A minibinder against ribosomal RNA large subunit methyltransferase H

The surface that this binder covers on ribosomal RNA large subunit methyltransferase H is made of helices bearing mostly nonpolar side chains, together with loops that mix aromatic, polar and charged residues. The binder, 63 residues long, meets it with two helices and an N-terminal loop. All structures and binding effects described here are predicted by computation, and none has been measured.

Target sequence: MRRRRIRCGGRPRGTASPRSRGGGGTVMHVSIVAVGKPGGLSPAIRDYEARAARYWRFEAVEVAQARGRAAAEVMRKEAGSIRRRLRTGHLRVAVTRRGCRMSSPELARWLERLVSGPEPGVHFIIGGAFGLDARLREECDLSLSLSPFTLPHDMARVVLTEQLYRAGTILRREPYHKGTE

Starting binder sequence: NEFDYEDMTEEEKWAWREFQKAKRKLSAEALAEFVFAMVDIMEYNPFSPEVEKRIEKLLEKLS

Co-folded model of the target and the binder:
Amino acid sequence: MRRRRIRCGGRPRGTASPRSRGGGGTVMHVSIVAVGKPGGLSPAIRDYEARAARYWRFEAVEVAQARGRAAAEVMRKEAGSIRRRLRTGHLRVAVTRRGCRMSSPELARWLERLVSGPEPGVHFIIGGAFGLDARLREECDLSLSLSPFTLPHDMARVVLTEQLYRAGTILRREPYHKGTE
Amino acid sequence: NEFDYEDMTEEEKWAWREFQKAKRKLSAEALAEFVFAMVDIMEYNPFSPEVEKRIEKLLEKLS
């Protein structure tokens, strides 16, 4: 059952928002907000998105890559486009190499706690080729790392989607099935 | 600094090079499978020559 370990980074609890006690439902929206198109990995991404959707109110949101003269300019433009796709009250998770890591059971338990919490959902945010704008990263409630090495954004998307599917199988006590079943 | 190879640990550098090899050798579907397995192996096992050999065998299998 334990397939992957994701470690926690040192993000202060006091920056996690919102912490209000709402009349939170048992239904949680889980979305990936990613810069760029999946390219040649589209079949694998679509497969794991469909699997994740069996367990979550899953949504994949694509934000166009920005153009610019410098990495900082590109990242700022992409951050603006990302912010326009974020839903009020959702937790924001920056997907970064240096983020917190969780094992698959830890991620599953973390998601389960969110289902019982006041937030209506969670955004997992994947930057473009240059990464995420620093200010947007600081606005996020958590930074999450998916691997011990740098993943291109399309790989990060498929790995994350697979992890969301796996978390669902853990919480429902169902078998995990590889893509070739 | 996520784009700077020289800021990576030696384990990260090795994994990045293996990923580049896999990208040249594998179809997109096989590459995704390789990445899932490599990340899983490296997460749960201390990096060692044995782990390197295991990952290299995986790449050969999927080639």

Each design makes one swap in the best design so far, which at first is the starting binder, and is compared with it.

1. V39I adds a carbon to a valine in the binder's second helix that rests against target S147 and F149. The swap is predicted to improve binding and is carried forward. Isoleucine keeps those neighbours and reaches target V159, while binder F3 gains contact with target T150 and P152. The longer branch probably fills nonpolar space that valine leaves empty.

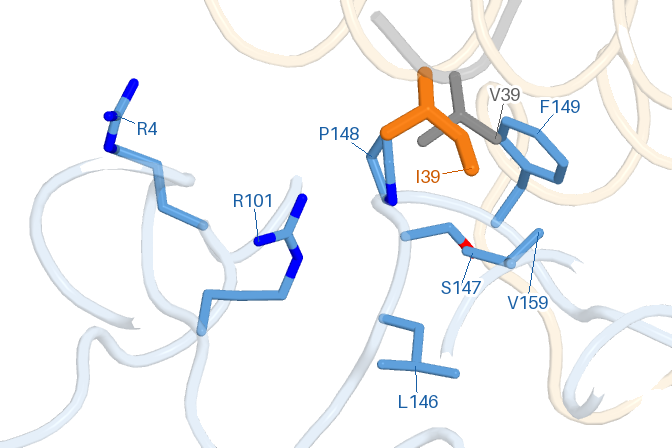
V39I beside target S147, F149 and V159, with the old side chain gray, the new one orange and target residues blue. Only one of the repeated predictions is pictured each time, with dashes for its possible hydrogen bonds; a bond that most other predictions lack is treated as absent in the text.

2. M42F puts an aromatic ring in place of a second-helix methionine lying on target P148 and F149. This is predicted to impair binding severely, and the binder can no longer be placed reliably on the target. A flexible chain may follow this loop in a way that a rigid ring cannot.

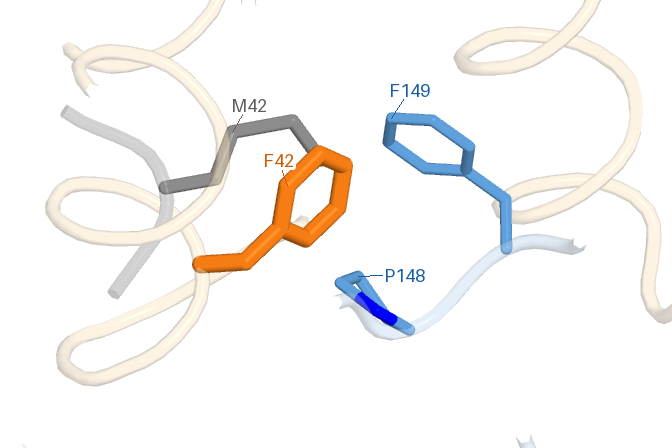
M42F with target P148 and F149.

3. E33D shortens a second-helix glutamate that hydrogen-bonds to the backbone of target G179. The change is predicted to be very harmful, leaving no dependable model of the complex. Since the charge is preserved, the likely problem is reach, although aspartate's poorer fit in helices may contribute.

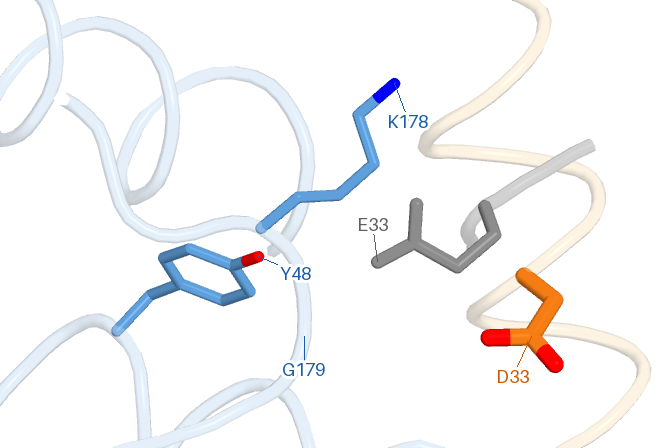
E33D near target Y48, K178 and G179.

4. Binder I39 touches target S147, F149 and V159, and I39L moves its branch point one carbon outward. The swap is predicted to impair binding greatly. Leucine retains S147 and V159, but both it and binder M42 lose target F149. New contacts from binder E12 to target P148 and from binder E43 to target S103 do not compensate. Branching next to the backbone, shared by valine and isoleucine, seems to suit this site.

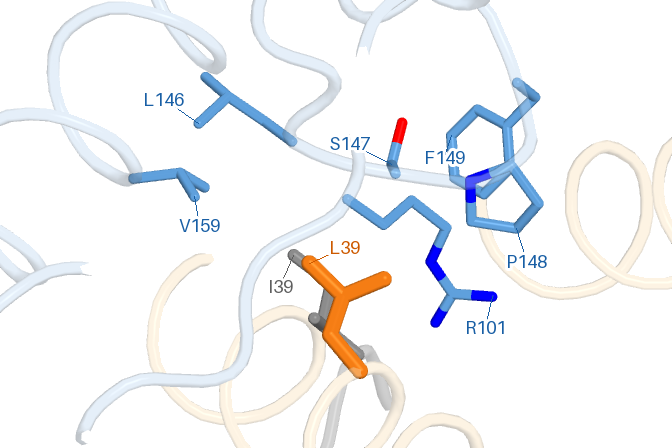
I39L among target S147, F149 and V159.

5. E43N replaces the second-helix glutamate that forms a salt bridge with target R101 by a shorter, neutral amide. It is predicted to be highly harmful. No clear binding arrangement emerges, which suggests that the charge pair helps hold this end of the helix in place.

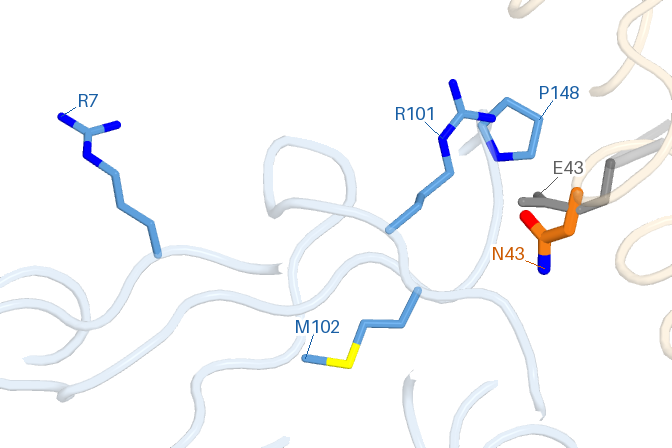
E43N with target R101, M102 and P148.

6. T9Y places a large ring in the binder's N-terminal loop, where threonine has no lasting contact with the target. This design is predicted to impair binding sharply. Tyrosine finds no steady partner either, yet the binder shifts and its F3 leaves target P152. The contacts at position 9 do not explain the result.

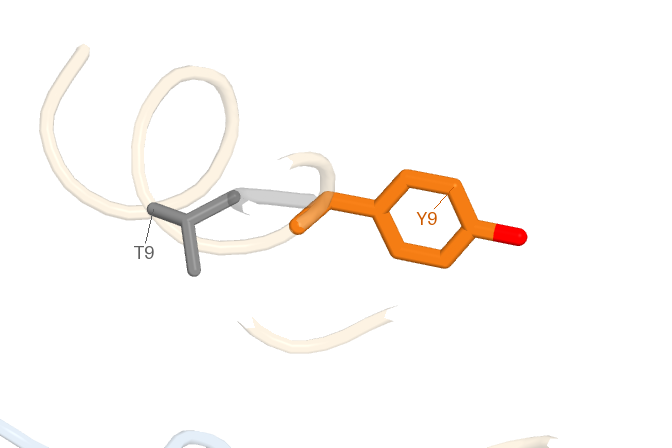
T9Y, with the old binder overlaid on the new pose and no target residue near enough to draw.

7. F47Y adds a hydroxyl to a binder loop residue that makes no regular contact with the target. The addition is predicted to be harmless but brings no gain, so it is not kept. Tyrosine also stays free of the target, probably the reason it matters so little. Elsewhere, binder F3 trades target P152 for F130.

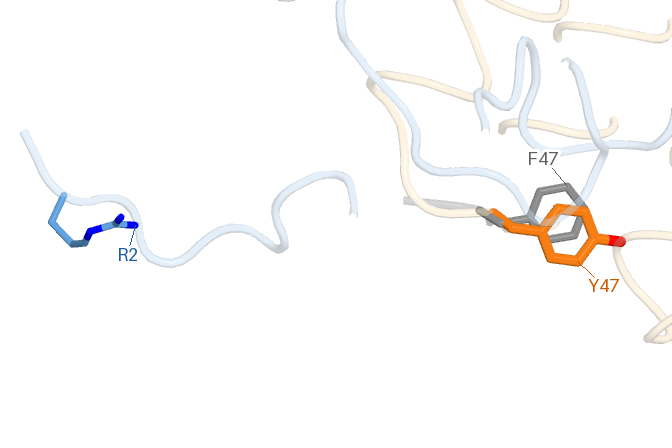
F47Y near target R2.

8. Binder M8, in the N-terminal loop, leans on target T150, and M8Y makes it aromatic. The swap is predicted to impair binding. Tyrosine touches target R97 as well as T150, binder E12 gains target F149, and binder F3 loses target T150 and P152. The ring may disturb the surroundings of R97, which pairs with binder E12.

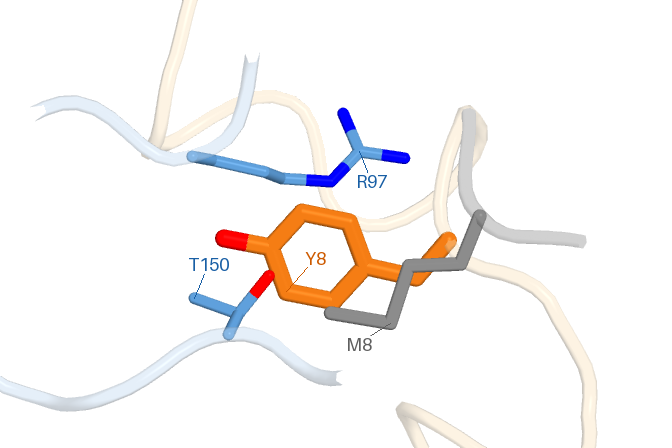
M8Y beside target R97 and T150.

9. M42Y offers a hydroxyl-bearing ring in place of the methionine on target P148 and F149. It is predicted to be very harmful, and the binder's position becomes uncertain. Phenylalanine and tyrosine fare alike, pointing to the bulk or rigidity of the ring as the probable cause.

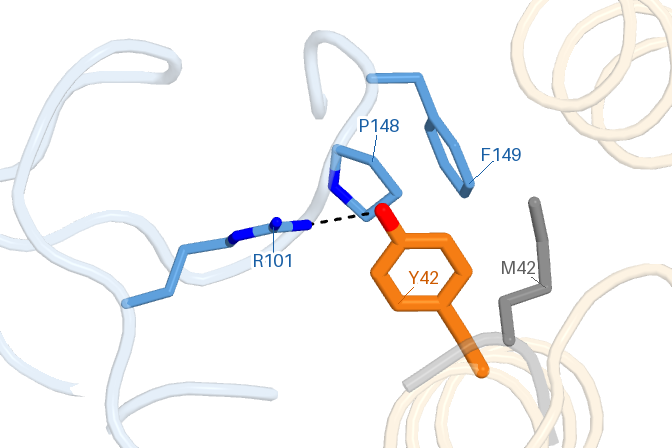
M42Y with target R101, P148 and F149.

10. L31V shortens a second-helix leucine that contacts target M155. The swap is predicted to impair binding strongly, with no well-defined complex remaining. Valine may fall short of the methionine, and it is also less favorable than leucine in a helix.

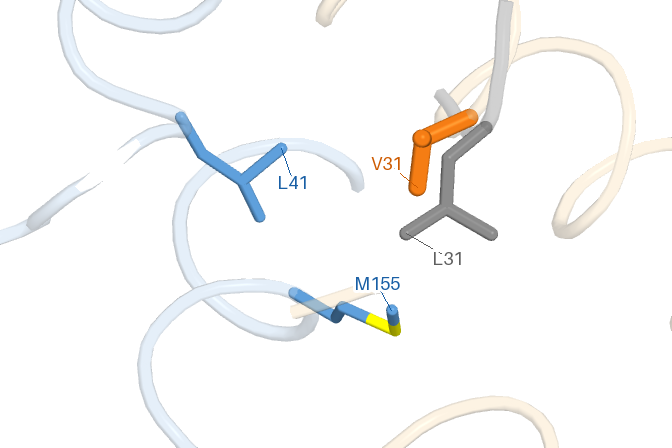
L31V near target L41 and M155.

11. F3W enlarges the binder loop residue that lies against target T150, L151 and P152. The larger ring is predicted to leave binding about the same, and phenylalanine stays. Tryptophan settles on target F130 and G131 instead, so these neighbouring loops appear to offer an aromatic ring comparable resting places.

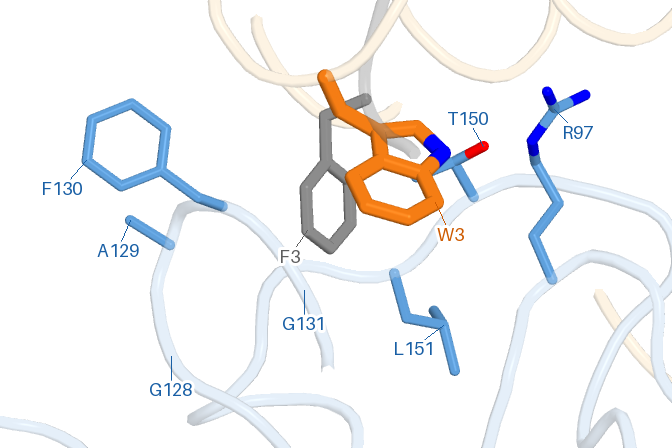
F3W among target F130, G131, T150 and L151.

12. E11R reverses the charge of a first-helix residue with no persistent target partner. The reversal is predicted to be harmless, without a benefit, and is not adopted. Arginine only grazes target P148. Binder E12 and F19 pick up target F149, while binder F3 exchanges target T150 and P152 for F130. Position 11 is probably too peripheral for its charge to count.

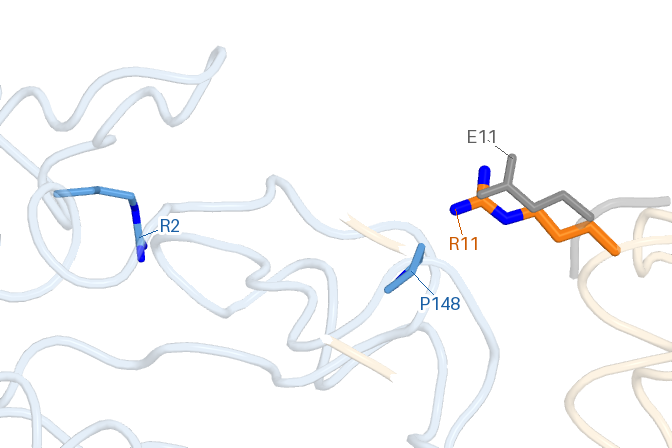
E11R near target R2 and P148.

13. The next residue in that helix, E12, forms a salt bridge with target R97, and E12I makes it nonpolar. This is predicted to impair binding severely. The model yields no trustworthy placement of the binder, plausibly because isoleucine offers the arginine neither a countercharge nor a hydrogen bond.

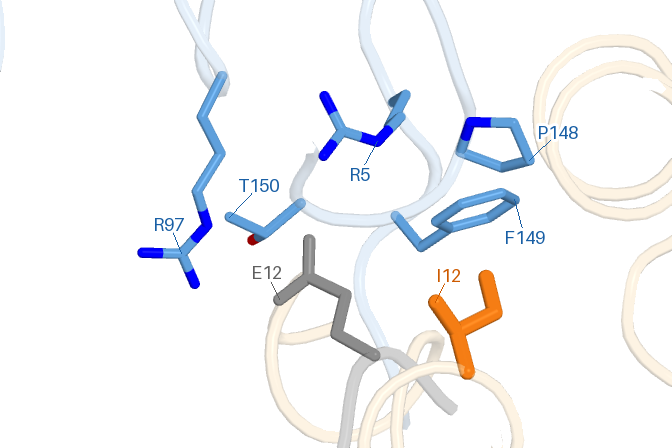
E12I overlaid on the earlier design's pose, with target R97, F149 and T150.

14. F36L trims a second-helix ring nestled among target Y48, V158, V159 and E162. The smaller side chain is predicted to be harmful. Leucine loses V158 while keeping the other neighbours, so it seems to have suitable chemistry but too little breadth to fill this hollow between the target's helices.

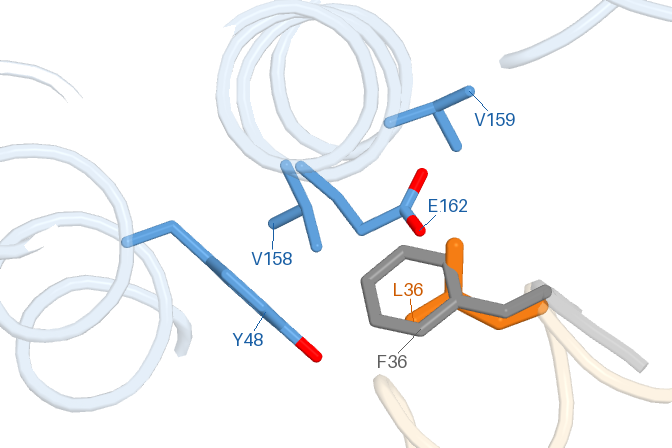
F36L among target Y48, V158, V159 and E162.

15. E33L substitutes a hydrocarbon side chain for the glutamate bonded to the backbone of target G179. The swap is predicted to be very harmful, and no settled binding mode is found. Leucine suits helices but cannot make that hydrogen bond. Taken with E33D, this suggests that both the polar tip and its reach matter.

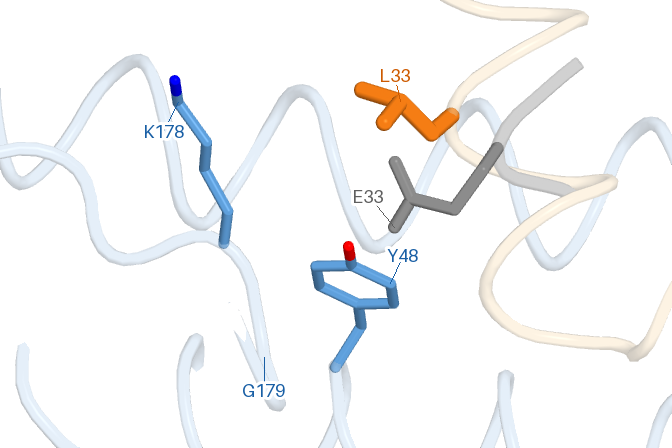
E33L beside target Y48, K178 and G179.

16. One turn earlier in the second helix, E29I replaces a glutamate that hydrogen-bonds to the backbone of target T180. It is predicted to impair binding. Isoleucine meets target A44 and the binder moves: its K25 touches target P43, its A32 presses on target V158, and its E52 pairs with target R97. Meanwhile binder F3 loses target T150 and P152, and binder A15 loses target F149. The new contacts apparently cannot make up for the missing hydrogen bond and altered seating.

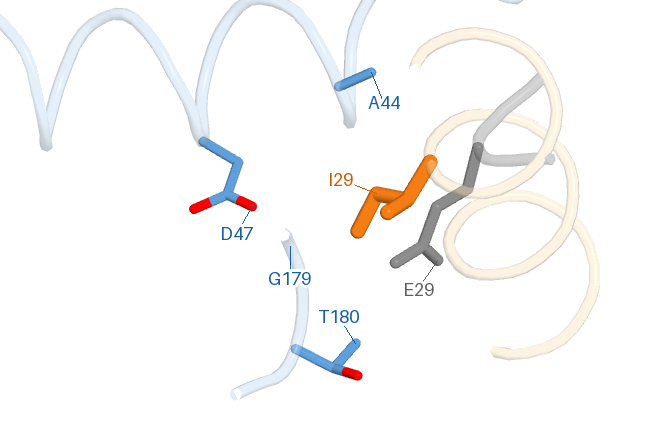
E29I with target A44, D47, G179 and T180.

17. E12Q removes the charge from the glutamate paired with target R97 while nearly preserving its shape. The swap is predicted to impair binding greatly, and the binder again lacks a reliable position. Glutamine can still form hydrogen bonds, so this result and E12I together implicate the negative charge itself.

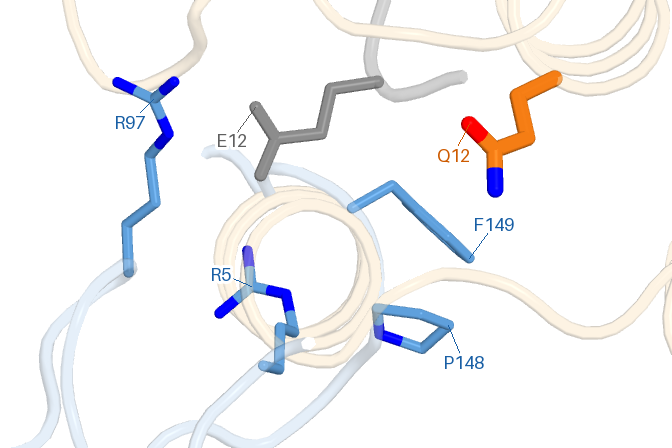
E12Q overlaid on the earlier design's pose, with target R97, P148 and F149.

18. A32V enlarges a second-helix alanine that just brushes target A44 and V158. The added bulk is predicted to be helpful, and the swap is kept. Valine sits against V158, probably closing a small gap. Farther away, binder E2 hydrogen-bonds to the backbone of target R97 and, through its own backbone, to target T150, while binder F3 gains target F130. These contacts may contribute too.

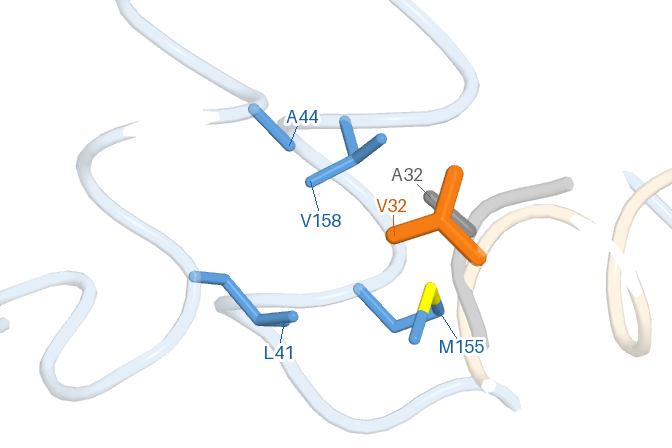
A32V among target L41, A44, M155 and V158.

The best design overall carries V39I and A32V, which together are predicted to improve binding greatly over the starting binder. Its interface is modelled with confidence.

Final binder sequence: NEFDYEDMTEEEKWAWREFQKAKRKLSAEALVEFVFAMIDIMEYNPFSPEVEKRIEKLLEKLS

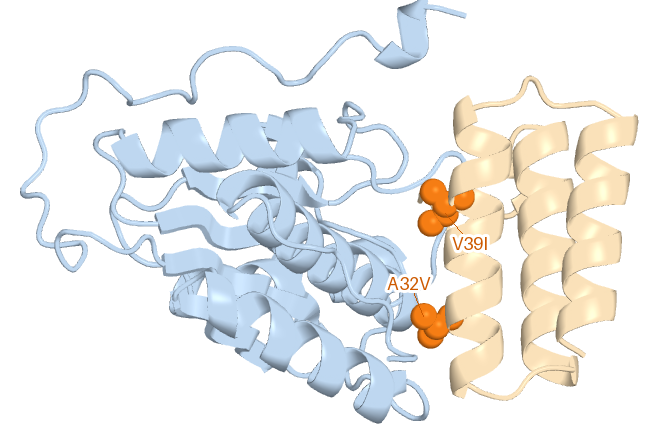
The whole final complex, with the target pale blue, the binder pale orange and the side chains changed by A32V and V39I as orange spheres.

The predictions favor a binder whose second helix presents a closely fitted nonpolar face. That means leucine at 31 against target M155, valine at 32 against target V158, and phenylalanine at 36 among target Y48, V158, V159 and E162. Around target F149, they favor isoleucine at 39 and a flexible methionine at 42. Binder A15, W16, F19, V35 and M38 complete the modelled nonpolar surface, although no swap tests them.

Around that core, the predictions favor glutamates: binder E12 and E43 for salt bridges with target R97 and R101, and binder E29 and E33 for hydrogen bonds to the target's C-terminal backbone. There is some latitude on the binder for tryptophan at 3, arginine at 11 and tyrosine at 47. The swaps to avoid, by these predictions, are those that neutralize or shorten the key glutamates, shrink residue 31 or 36, move the branch at 39, or put an aromatic ring at 8, 9 or 42. The predicted gains come from adding just one or two carbons where a small nonpolar side chain faces target V158 or V159.